# A nanobody against Cas4: side chains at the interface

The surface this nanobody covers is formed by several helices and neighbouring loops, where aromatic and aliphatic side chains lie among basic ones. It belongs to the CRISPR-associated exonuclease Cas4 from Thermofilaceae. All structures and binding effects described here are computed, and none has been measured.

Target sequence: MSLYSLEELDLLPVVLLKEYAYCPRYAYFQFRVGGEYATPSMLVASELGAPDFEVPDGWEAYRSVYVKSRALGLHGFADAVLKRGGLVRVVEAKALTRVTRRSLFGRARHVLVQAVAYALLAEETLKATADAVIVLGSEGRVEVRVTPALRSYVVSLASSMRRSLASPEPPPRVQSWKCGYCYYRRLCRQLMP

Starting nanobody: QVQLVESGGGLVQAGGSLRLSCAASGLNFRLHDLGWFRQAPGKEREFVAAINPFGETEYADSVKGRFTISRDNSKNTQYLQMNSLKPEDTAVYYCAADRRAGGFLGDDPDYWGQGTQVTVSS

Backbone model:
């Protein structure tokens, strides 16, 4: 095994994990074929700063916080981190998206994955415990506890992504109505399912 | 090659119980939403039950309290325990898996089994 493969996959961006949660092949193509081929609207939405939000009494707010974890092999910039003593909570803002608890555990789970991944990274980077994440949308504010099941899911997803990106073969195709908007639609259709 | 295979169907008298199983090959269930649908002759396929990777479940109103969905990721298998069966539960039951969250509630699931017949006699 070459040192190149270990060093190239040492720290992956949390945004890539979010894409992997949404569609494994899309993340594979972003990583393997040409880097940053995300649509401008996806990149803009993910890079928008958090809107103003009420900071709870006793918490301090920090914006655009760099977090990393060698254990998870991930890094990135969280929109905001709230801190109180040994506790942290990550704030993930999706200004162009309406959010509910149902959507975060369903169709928008990739957003929840992003928030929870940042929370796990913040624990290591800031030497703190992440008890919850907060997702802000154009409408709605949802607080989700970082349960052992959520931690396990995100850890497993990160491991699965790392194996997928190291493979010379793309992961299985996952179809949805959104495939009509996919930048890699033609390439994806030409490859085996 | 992804394949989902149901088992455990059959003929049972009203009030009885059956346990359906669905095993996967070519696919690891751990990161998938899992579920069951059913289709009676001459009717549309309808949602029965679902379970996500976090253990949260949903049931159709017609089966709440009688059916229980579960998953065993180590055996790559999901289960549907059906108790207090009624003649109106007679249908072909299909297991399903979806890598995208919420597919069983808004989009078609990615993978389907071939189905197993459940017949409940009076």
């Amino acid at each position: 095994m070459s040192l190149y493969s270990l060093e190239e996959l040492d720290l992956l961006p949390v945004v890539l994990l979010k894409e992997y949660a949404y569609c494994p092949r899309y993340a594979y193509f972003q990583f393997r074929v040409g880097g940053e081929y995300a649509t401008p609207s996806m990149l803009v939405a993910s890079e928008l700063g958090a809107p103003d939000f009420e900071v709870p009494d006793g918490w301090e707010a920090y914006r655009s916080v760099y977090v990393k974890s060698r254990a998870l092999g991930l890094h990135g910039f969280a929109d905001a981190v709230l801190k109180r003593g040994g506790l942290v909570r990550v704030v993930e803002a999706k200004a162009l998206t309406r959010v509910t608890r149902r959507s975060l555990f369903g169709r928008a789970r990739h957003v929840l994955v992003q928030a929870v991944a940042y929370a796990l990274l913040a624990e290591e980077t800031l030497k703190a415990t992440a008890d919850a994440v907060i997702v802000l949308g154009s409408e709605g504010r949802v607080e989700v506890r970082v349960t052992p099941a959520l931690r396990s899911y995100v850890v497993s997803l990160a491991s699965s992504m790392r194996r997928s990106l190291a493979s010379p073969e793309p992961p299985p195709r996952v179809q949805s109505w959104k495939c009509g908007y996919c930048y890699y639609r033609r390439l994806c259709r030409q490859l085996m399912p | 090659q992804v394949q989902l295979v149901e088992s455990g169907g059959g003929l049972v008298q009203a009030g009885g119980s059956l346990r359906l199983s669905c095993a996967a090959s070519g696919l690891n269930f751990r990161l998938h939403d899992l579920g069951w649908f059913r289709q009676a002759p001459g009717k549309e396929r309808e949602f029965v039950a679902a379970i996500n990777p976090f253990g949260e479940t949903e049931y159709a109103d017609s089966v709440k309290g009688r059916f229980t969905i579960s998953r065993d990721n180590s055996k790559n298998t999901q289960y549907l325990q059906m108790n207090s069966l009624k003649p109106e539960d007679t249908a072909v039951y299909y297991c399903a898996a979806d890598r995208r969250a919420g597919g069983f509630l808004g989009d078609d699931p990615d993978y389907w089994g071939q189905g197993t017949q459940v017949t409940v006699s009076s």

Residues are numbered sequentially along each chain, without an antibody numbering scheme. Every change is made in the binder, on the best design so far, and compared with that design.

## CDR1 and the base of CDR3

What does L31I do in CDR1, where leucine rests against the target's Tyr153 and Leu157?

Result: The modelled interface improves, and the change is kept. Ile31 lies against the target's Ser156 and Leu157, while the binder's Glu58 loses its salt bridge to Arg102. The branched side chain probably fits this helix better while staying hydrophobic.

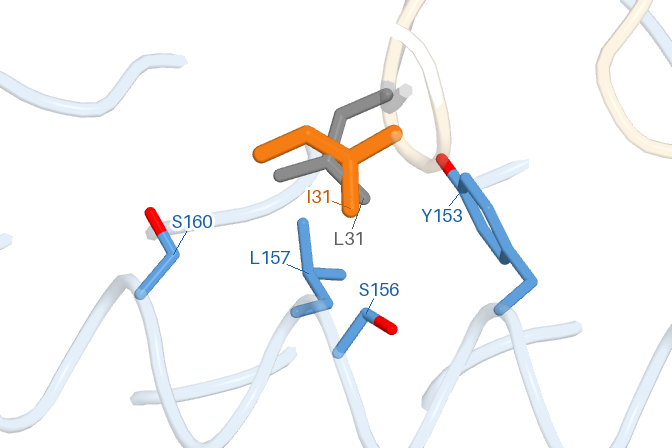
L31I beside the target's Tyr153, Ser156, Leu157 and Ser160, with the old side chain gray, the new one orange and target residues blue. Dashes in these pictures mark polar contacts in a single prediction; only those that persist from model to model count as bonds in the text.

What happens with Y111T in CDR3, whose tyrosine only grazes the target's Pro172?

Result: The variant is predicted to bind worse and is dropped. Thr111 has no stable target contact, and the binder's Arg99 and Arg100 rearrange their backbone hydrogen bonds to the target. The ring may help by supporting the shape of CDR3.

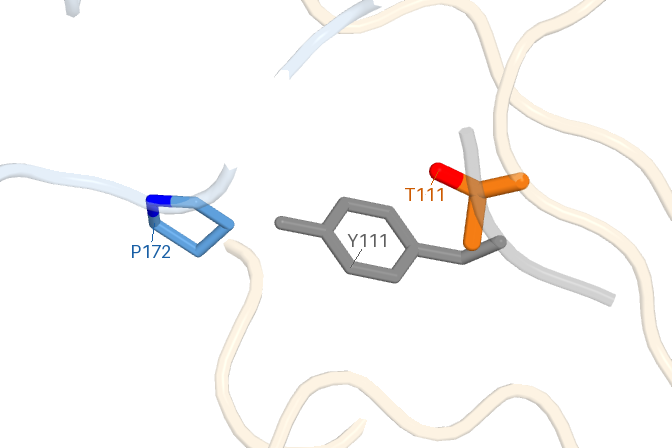
Y111T near the target's Pro172.

How does R30A fare, removing a CDR1 arginine that leans on the target's Ser156?

Result: It is superior by the score and is carried forward. Ala30 merely brushes the target's Tyr153 and Ser156, so new contacts do not explain the gain. Shedding a flexible positive side chain near a basic surface may help.

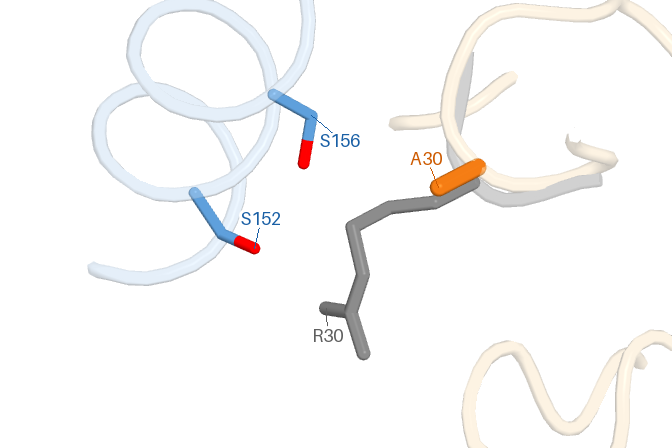
R30A beside the target's Ser152 and Ser156.

## Charged positions in CDR3 and CDR1

What follows from R100W in CDR3? The arginine hydrogen-bonds to the target's Ser176 and Tyr22 backbone, and touches Cys23 and Val174.

Result: The modelled interface deteriorates sharply, so arginine stays. Trp100 lies against the target's Tyr20, Ala21, Pro24 and Leu157, bonding to the backbone of Tyr20 and Ala21. The binder's Ala101 loses its contact with Gly106 and Arg109, suggesting that the bulky ring displaces the loop.

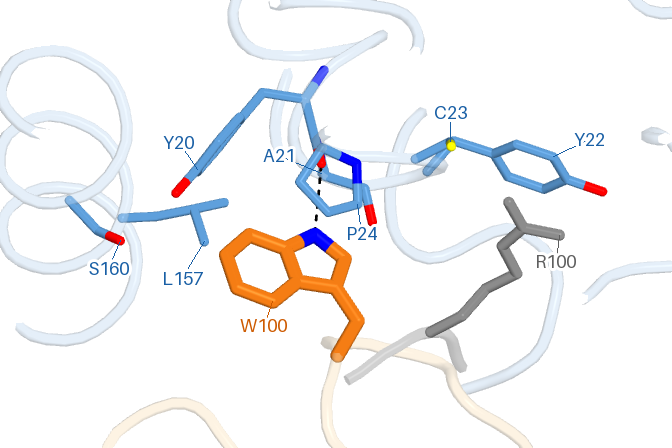
R100W with the target's Tyr20 to Pro24, Leu157 and Ser160.

What is the effect of D33E, which lengthens the CDR1 acid that forms a salt bridge with the target's Arg109?

Result: This variant is expected to be a much weaker binder and is discarded. Glu33 still makes the bridge, but CDR3 loses backbone hydrogen bonds to the target's Ala21 and Tyr22. The extra methylene probably upsets the spacing between the proteins.

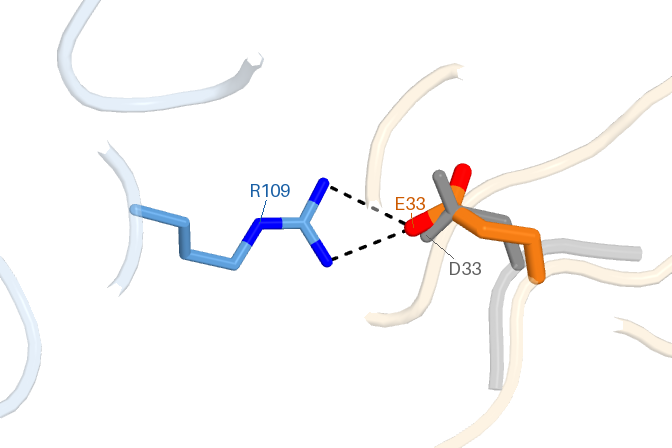
D33E facing the target's Arg109.

And D33T, which puts a neutral residue in place of that same partner of the target's Arg109?

Result: It is far inferior by the score, and Asp33 remains. The variant cannot be placed reliably on the target. Taken with the glutamate variant, this suggests that the position needs both negative charge and short reach.

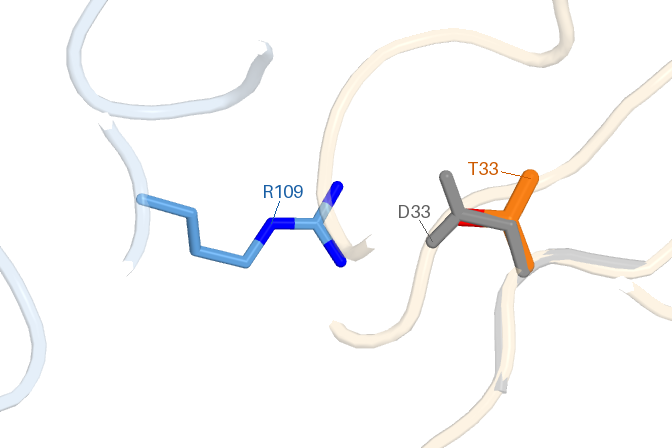
D33T laid onto the earlier design's pose, beside the target's Arg109.

## CDR2 and its neighbouring loops

What does N52H bring to CDR2, where asparagine only skims the target's Phe105 and Arg109?

Result: Predicted binding is about the same, and the change is not adopted. His52 hydrogen-bonds to the target's Arg109, and the binder's Phe54 gains contact with Ala149. The new bond may only repay the cost of displacing water.

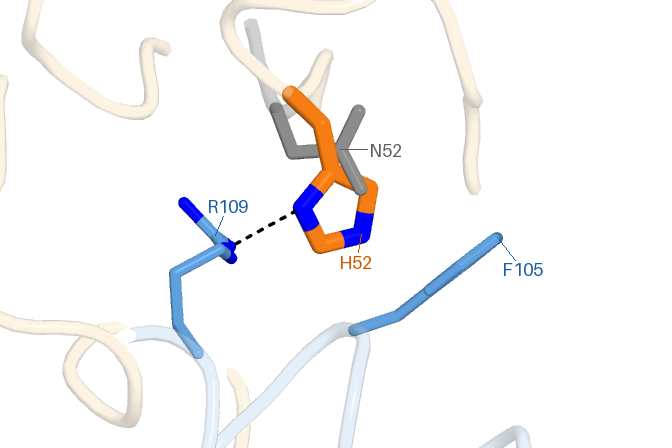
N52H beside the target's Phe105 and Arg109.

How do I31Y, D33E and A101Y fare together? The binder's Ile31 touches the target's Ser156 and Leu157, Asp33 pairs with Arg109, and Ala101 sits against Gly106 and Arg109.

Result: The variant is predicted to bind far worse and is set aside. No dependable pose emerges. D33E alone already carries a large penalty, so neither tyrosine can be judged separately.

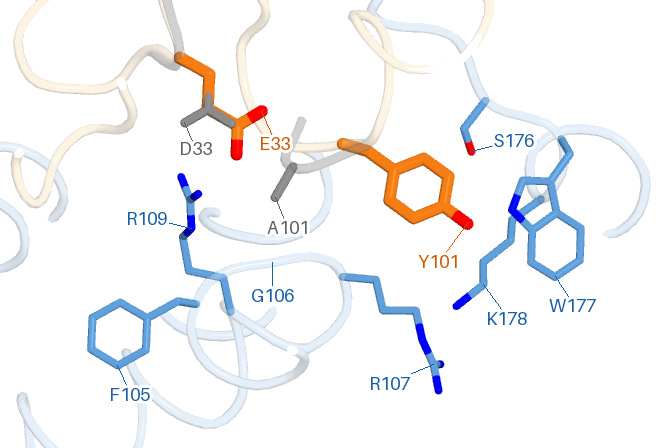
A101Y and D33E laid onto the earlier design's pose, with target residues including Gly106, Arg109 and Lys178.

What about F54L, at a CDR2 ring nestled among the target's Phe105, Arg109, Leu150 and Tyr153?

Result: The score is essentially level, and phenylalanine stays. Leu54 keeps those contacts except Arg109, which the binder's Pro53 now touches. Hydrophobic bulk appears to matter more here than aromaticity.

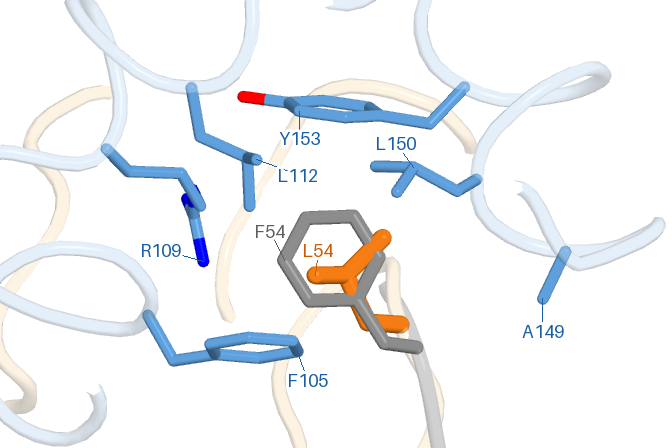
F54L among target residues including Phe105, Arg109, Leu150 and Tyr153.

What comes of combining P53V, R99Y and A101K? The binder's Pro53 touches the target's Tyr153, and Ala101 touches Gly106 and Arg109. Arg99 lies against Tyr20, Pro24 and Val174, hydrogen-bonding to the backbone of Tyr20 and Ala21.

Result: The variant is expected to be a stronger binder, and all three changes are kept. Val53 stays on the target's Tyr153, while Lys101 just reaches Gln175. Tyr99 bonds to the Tyr20 backbone and covers Ala21, Pro24 and Val174, and the binder's Tyr111 settles against Pro172. A ring plausibly suits the nonpolar patch under position 99, but this variant cannot assign credit.

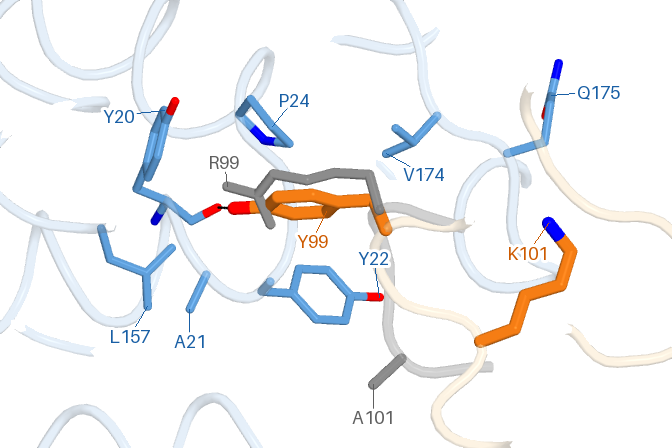
R99Y and A101K with target residues including Tyr20, Ala21, Pro24, Val174 and Gln175.

## Around the target's Tyr153 helix and into CDR3

What does I31S do, shrinking a side chain that now rests on the target's Tyr153, Ser156 and Leu157?

Result: The modelled interface deteriorates greatly, so isoleucine is retained. Ser31 hardly reaches Tyr153 and Leu157. A small polar residue probably leaves this hydrophobic surface poorly covered.

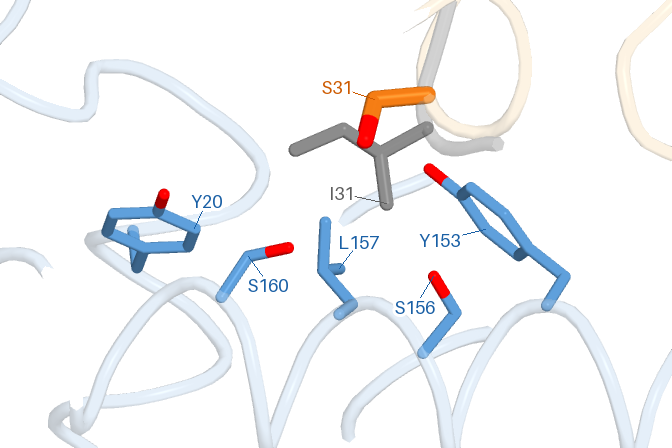
I31S with the target's Tyr20, Tyr153, Ser156, Leu157 and Ser160.

What happens when V53P restores proline where valine meets the target's Tyr153?

Result: There is no appreciable difference in predicted binding, and Val53 stays. Proline touches Tyr153 too, so either compact nonpolar residue seems to serve. The earlier gain therefore probably comes from R99Y, A101K or both.

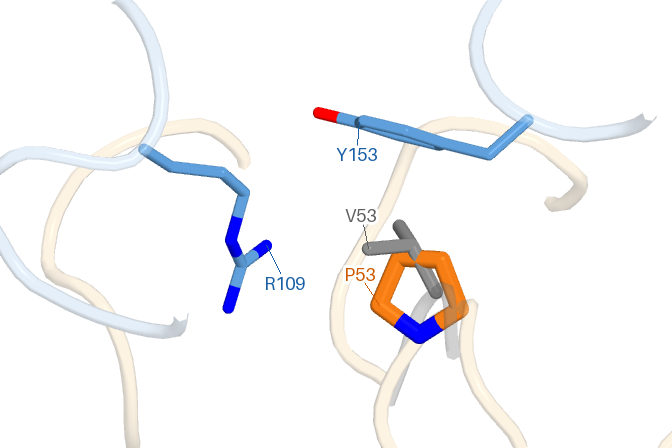
V53P beside the target's Arg109 and Tyr153.

How does N28T fare in CDR1, where asparagine lightly contacts the target's Ser160 and Arg163?

Result: It ties roughly with the best design so far and is not kept. Thr28 only brushes Arg163, and the binder's Arg100 loses contact with Cys23 and Val174. Position 28 seems too peripheral to contribute much.

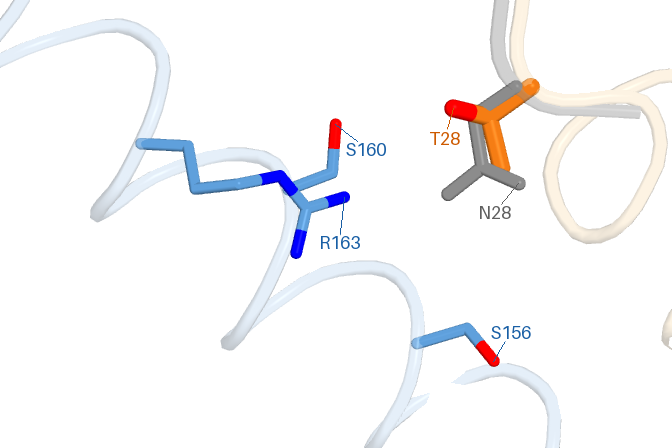
N28T near the target's Ser156, Ser160 and Arg163.

What do D33G, Y99N and Y111F do together? The binder's Asp33 pairs with the target's Arg109, Tyr99 bonds to Tyr20 and covers Ala21, Pro24 and Val174, and Tyr111 touches Pro172.

Result: Much weaker binding is predicted, and none of the changes is kept. The pose shifts, and no new residue holds a lasting target contact. Losing the salt bridge and the packing at 99 could each matter, but their shares are unresolved.

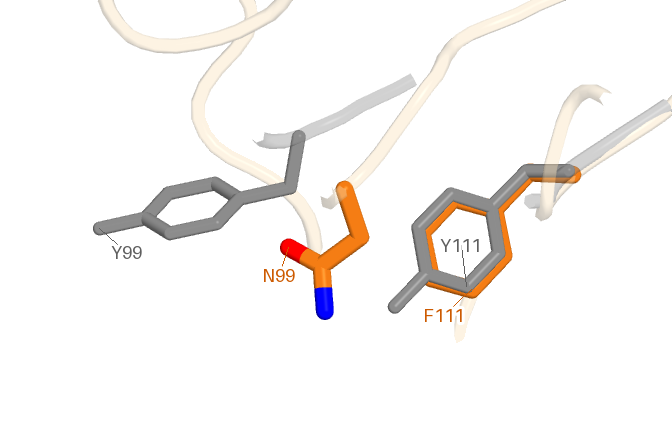
Y99N and Y111F, with the old binder laid onto the new pose and no target residue close enough to draw.

What about I31Q, which offers an amide where isoleucine meets the target's Tyr153, Ser156 and Leu157?

Result: The variant is far inferior by the score and is dropped. Gln31 hydrogen-bonds to the target's Ser156 and Ser160 and still touches Leu157, while the binder's Arg100 loses contacts. As with serine, polarity seems a poor substitute for nonpolar packing, even with added hydrogen bonds.

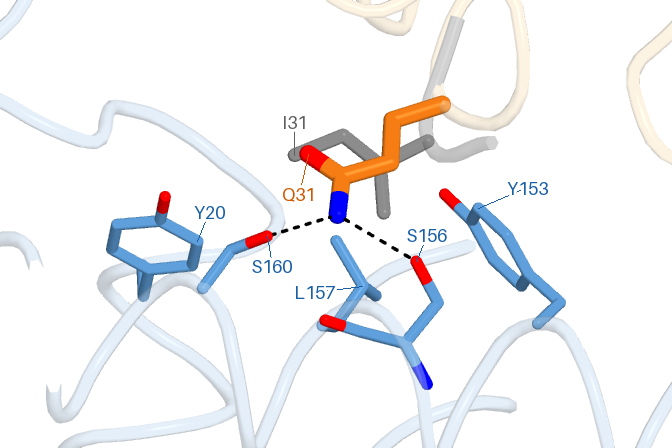
I31Q with the target's Tyr20, Tyr153, Ser156, Leu157 and Ser160.

## CDR3 and the target's Val174 loop

What does D110Y do in CDR3, where aspartate sits at the fringe of the target's Val174 and Gln175?

Result: The modelled interface deteriorates, and Asp110 stays. Tyr110 lies against Gln175, but the binder's Tyr111 leaves Pro172 and Arg100 leaves Cys23. The ring may disturb its neighbours, or the lost negative charge may matter.

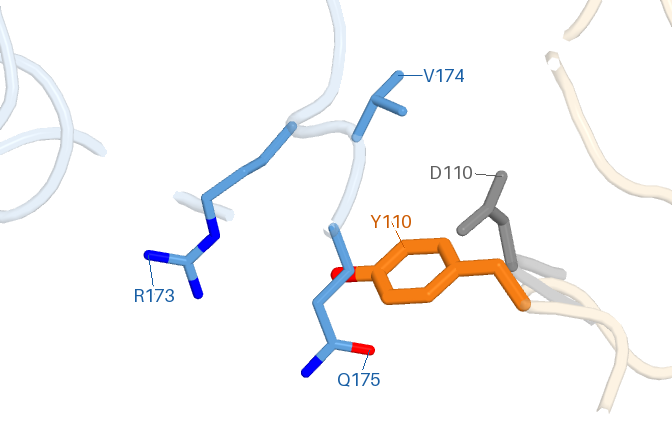
D110Y beside the target's Arg173, Val174 and Gln175.

What follows from reversing a charge with R100D? The arginine touches the target's Cys23 and Val174, and hydrogen-bonds to Ser176 and the backbone of Tyr22 and Val174.

Result: The variant is predicted to bind better, and the change is kept. Asp100 forms salt bridges with the target's Arg109 and Lys178, plus a backbone hydrogen bond to Lys178. The binder's Gly103 gains a backbone hydrogen bond to Arg109, though Tyr111 leaves Pro172. A short acid probably complements these basic residues as neither arginine nor tryptophan can.

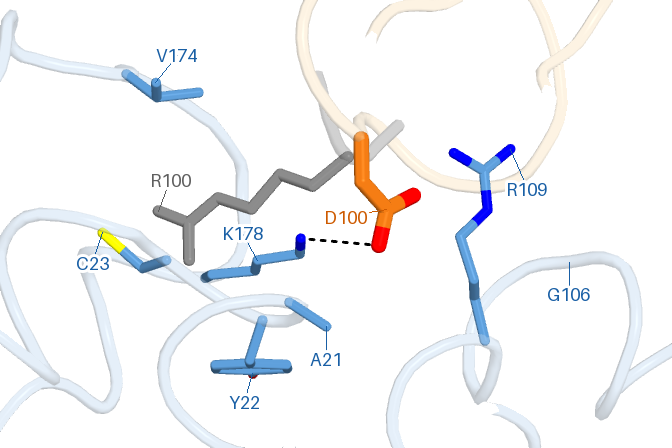
R100D with target residues including Tyr22, Arg109, Val174 and Lys178.

## What this target wants

The best design overall carries R30A, L31I, P53V, R99Y, R100D and A101K. It has a confidently modelled interface and is predicted to bind far better than the starting nanobody.

Final sequence: QVQLVESGGGLVQAGGSLRLSCAASGLNFAIHDLGWFRQAPGKEREFVAAINVFGETEYADSVKGRFTISRDNSKNTQYLQMNSLKPEDTAVYYCAADYDKGGFLGDDPDYWGQGTQVTVSS

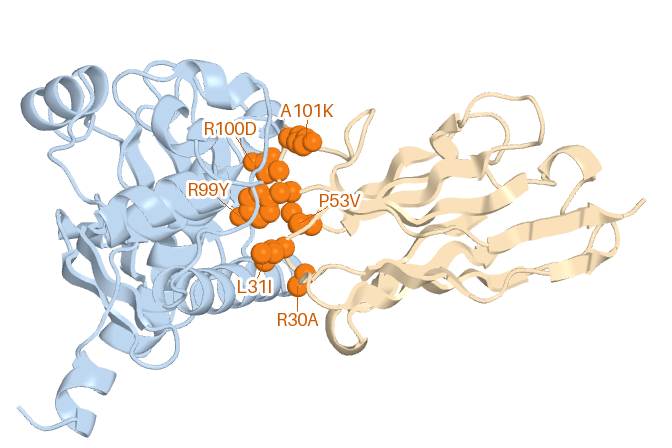
The final complex, with the target pale blue, the binder pale orange and side chains that differ from the start as orange spheres.

The predictions favor short acids facing the target's basic residues: binder Asp33 against Arg109, and Asp100 against Arg109 and Lys178. They also favor nonpolar cover for the Tyr153 helix, with isoleucine at binder position 31, valine or proline at 53, and phenylalanine or leucine at 54. Alanine is preferred to arginine at 30. Tyr99 covers the target's Ala21, Pro24 and Val174, although its benefit is not separated from that of Lys101.

The computed results argue against polar residues at binder position 31, a longer or neutral side chain at 33, tryptophan at 100, tyrosine at 110 and threonine at 111. Extra contacts alone are a poor guide, since several variants gain them without any predicted benefit.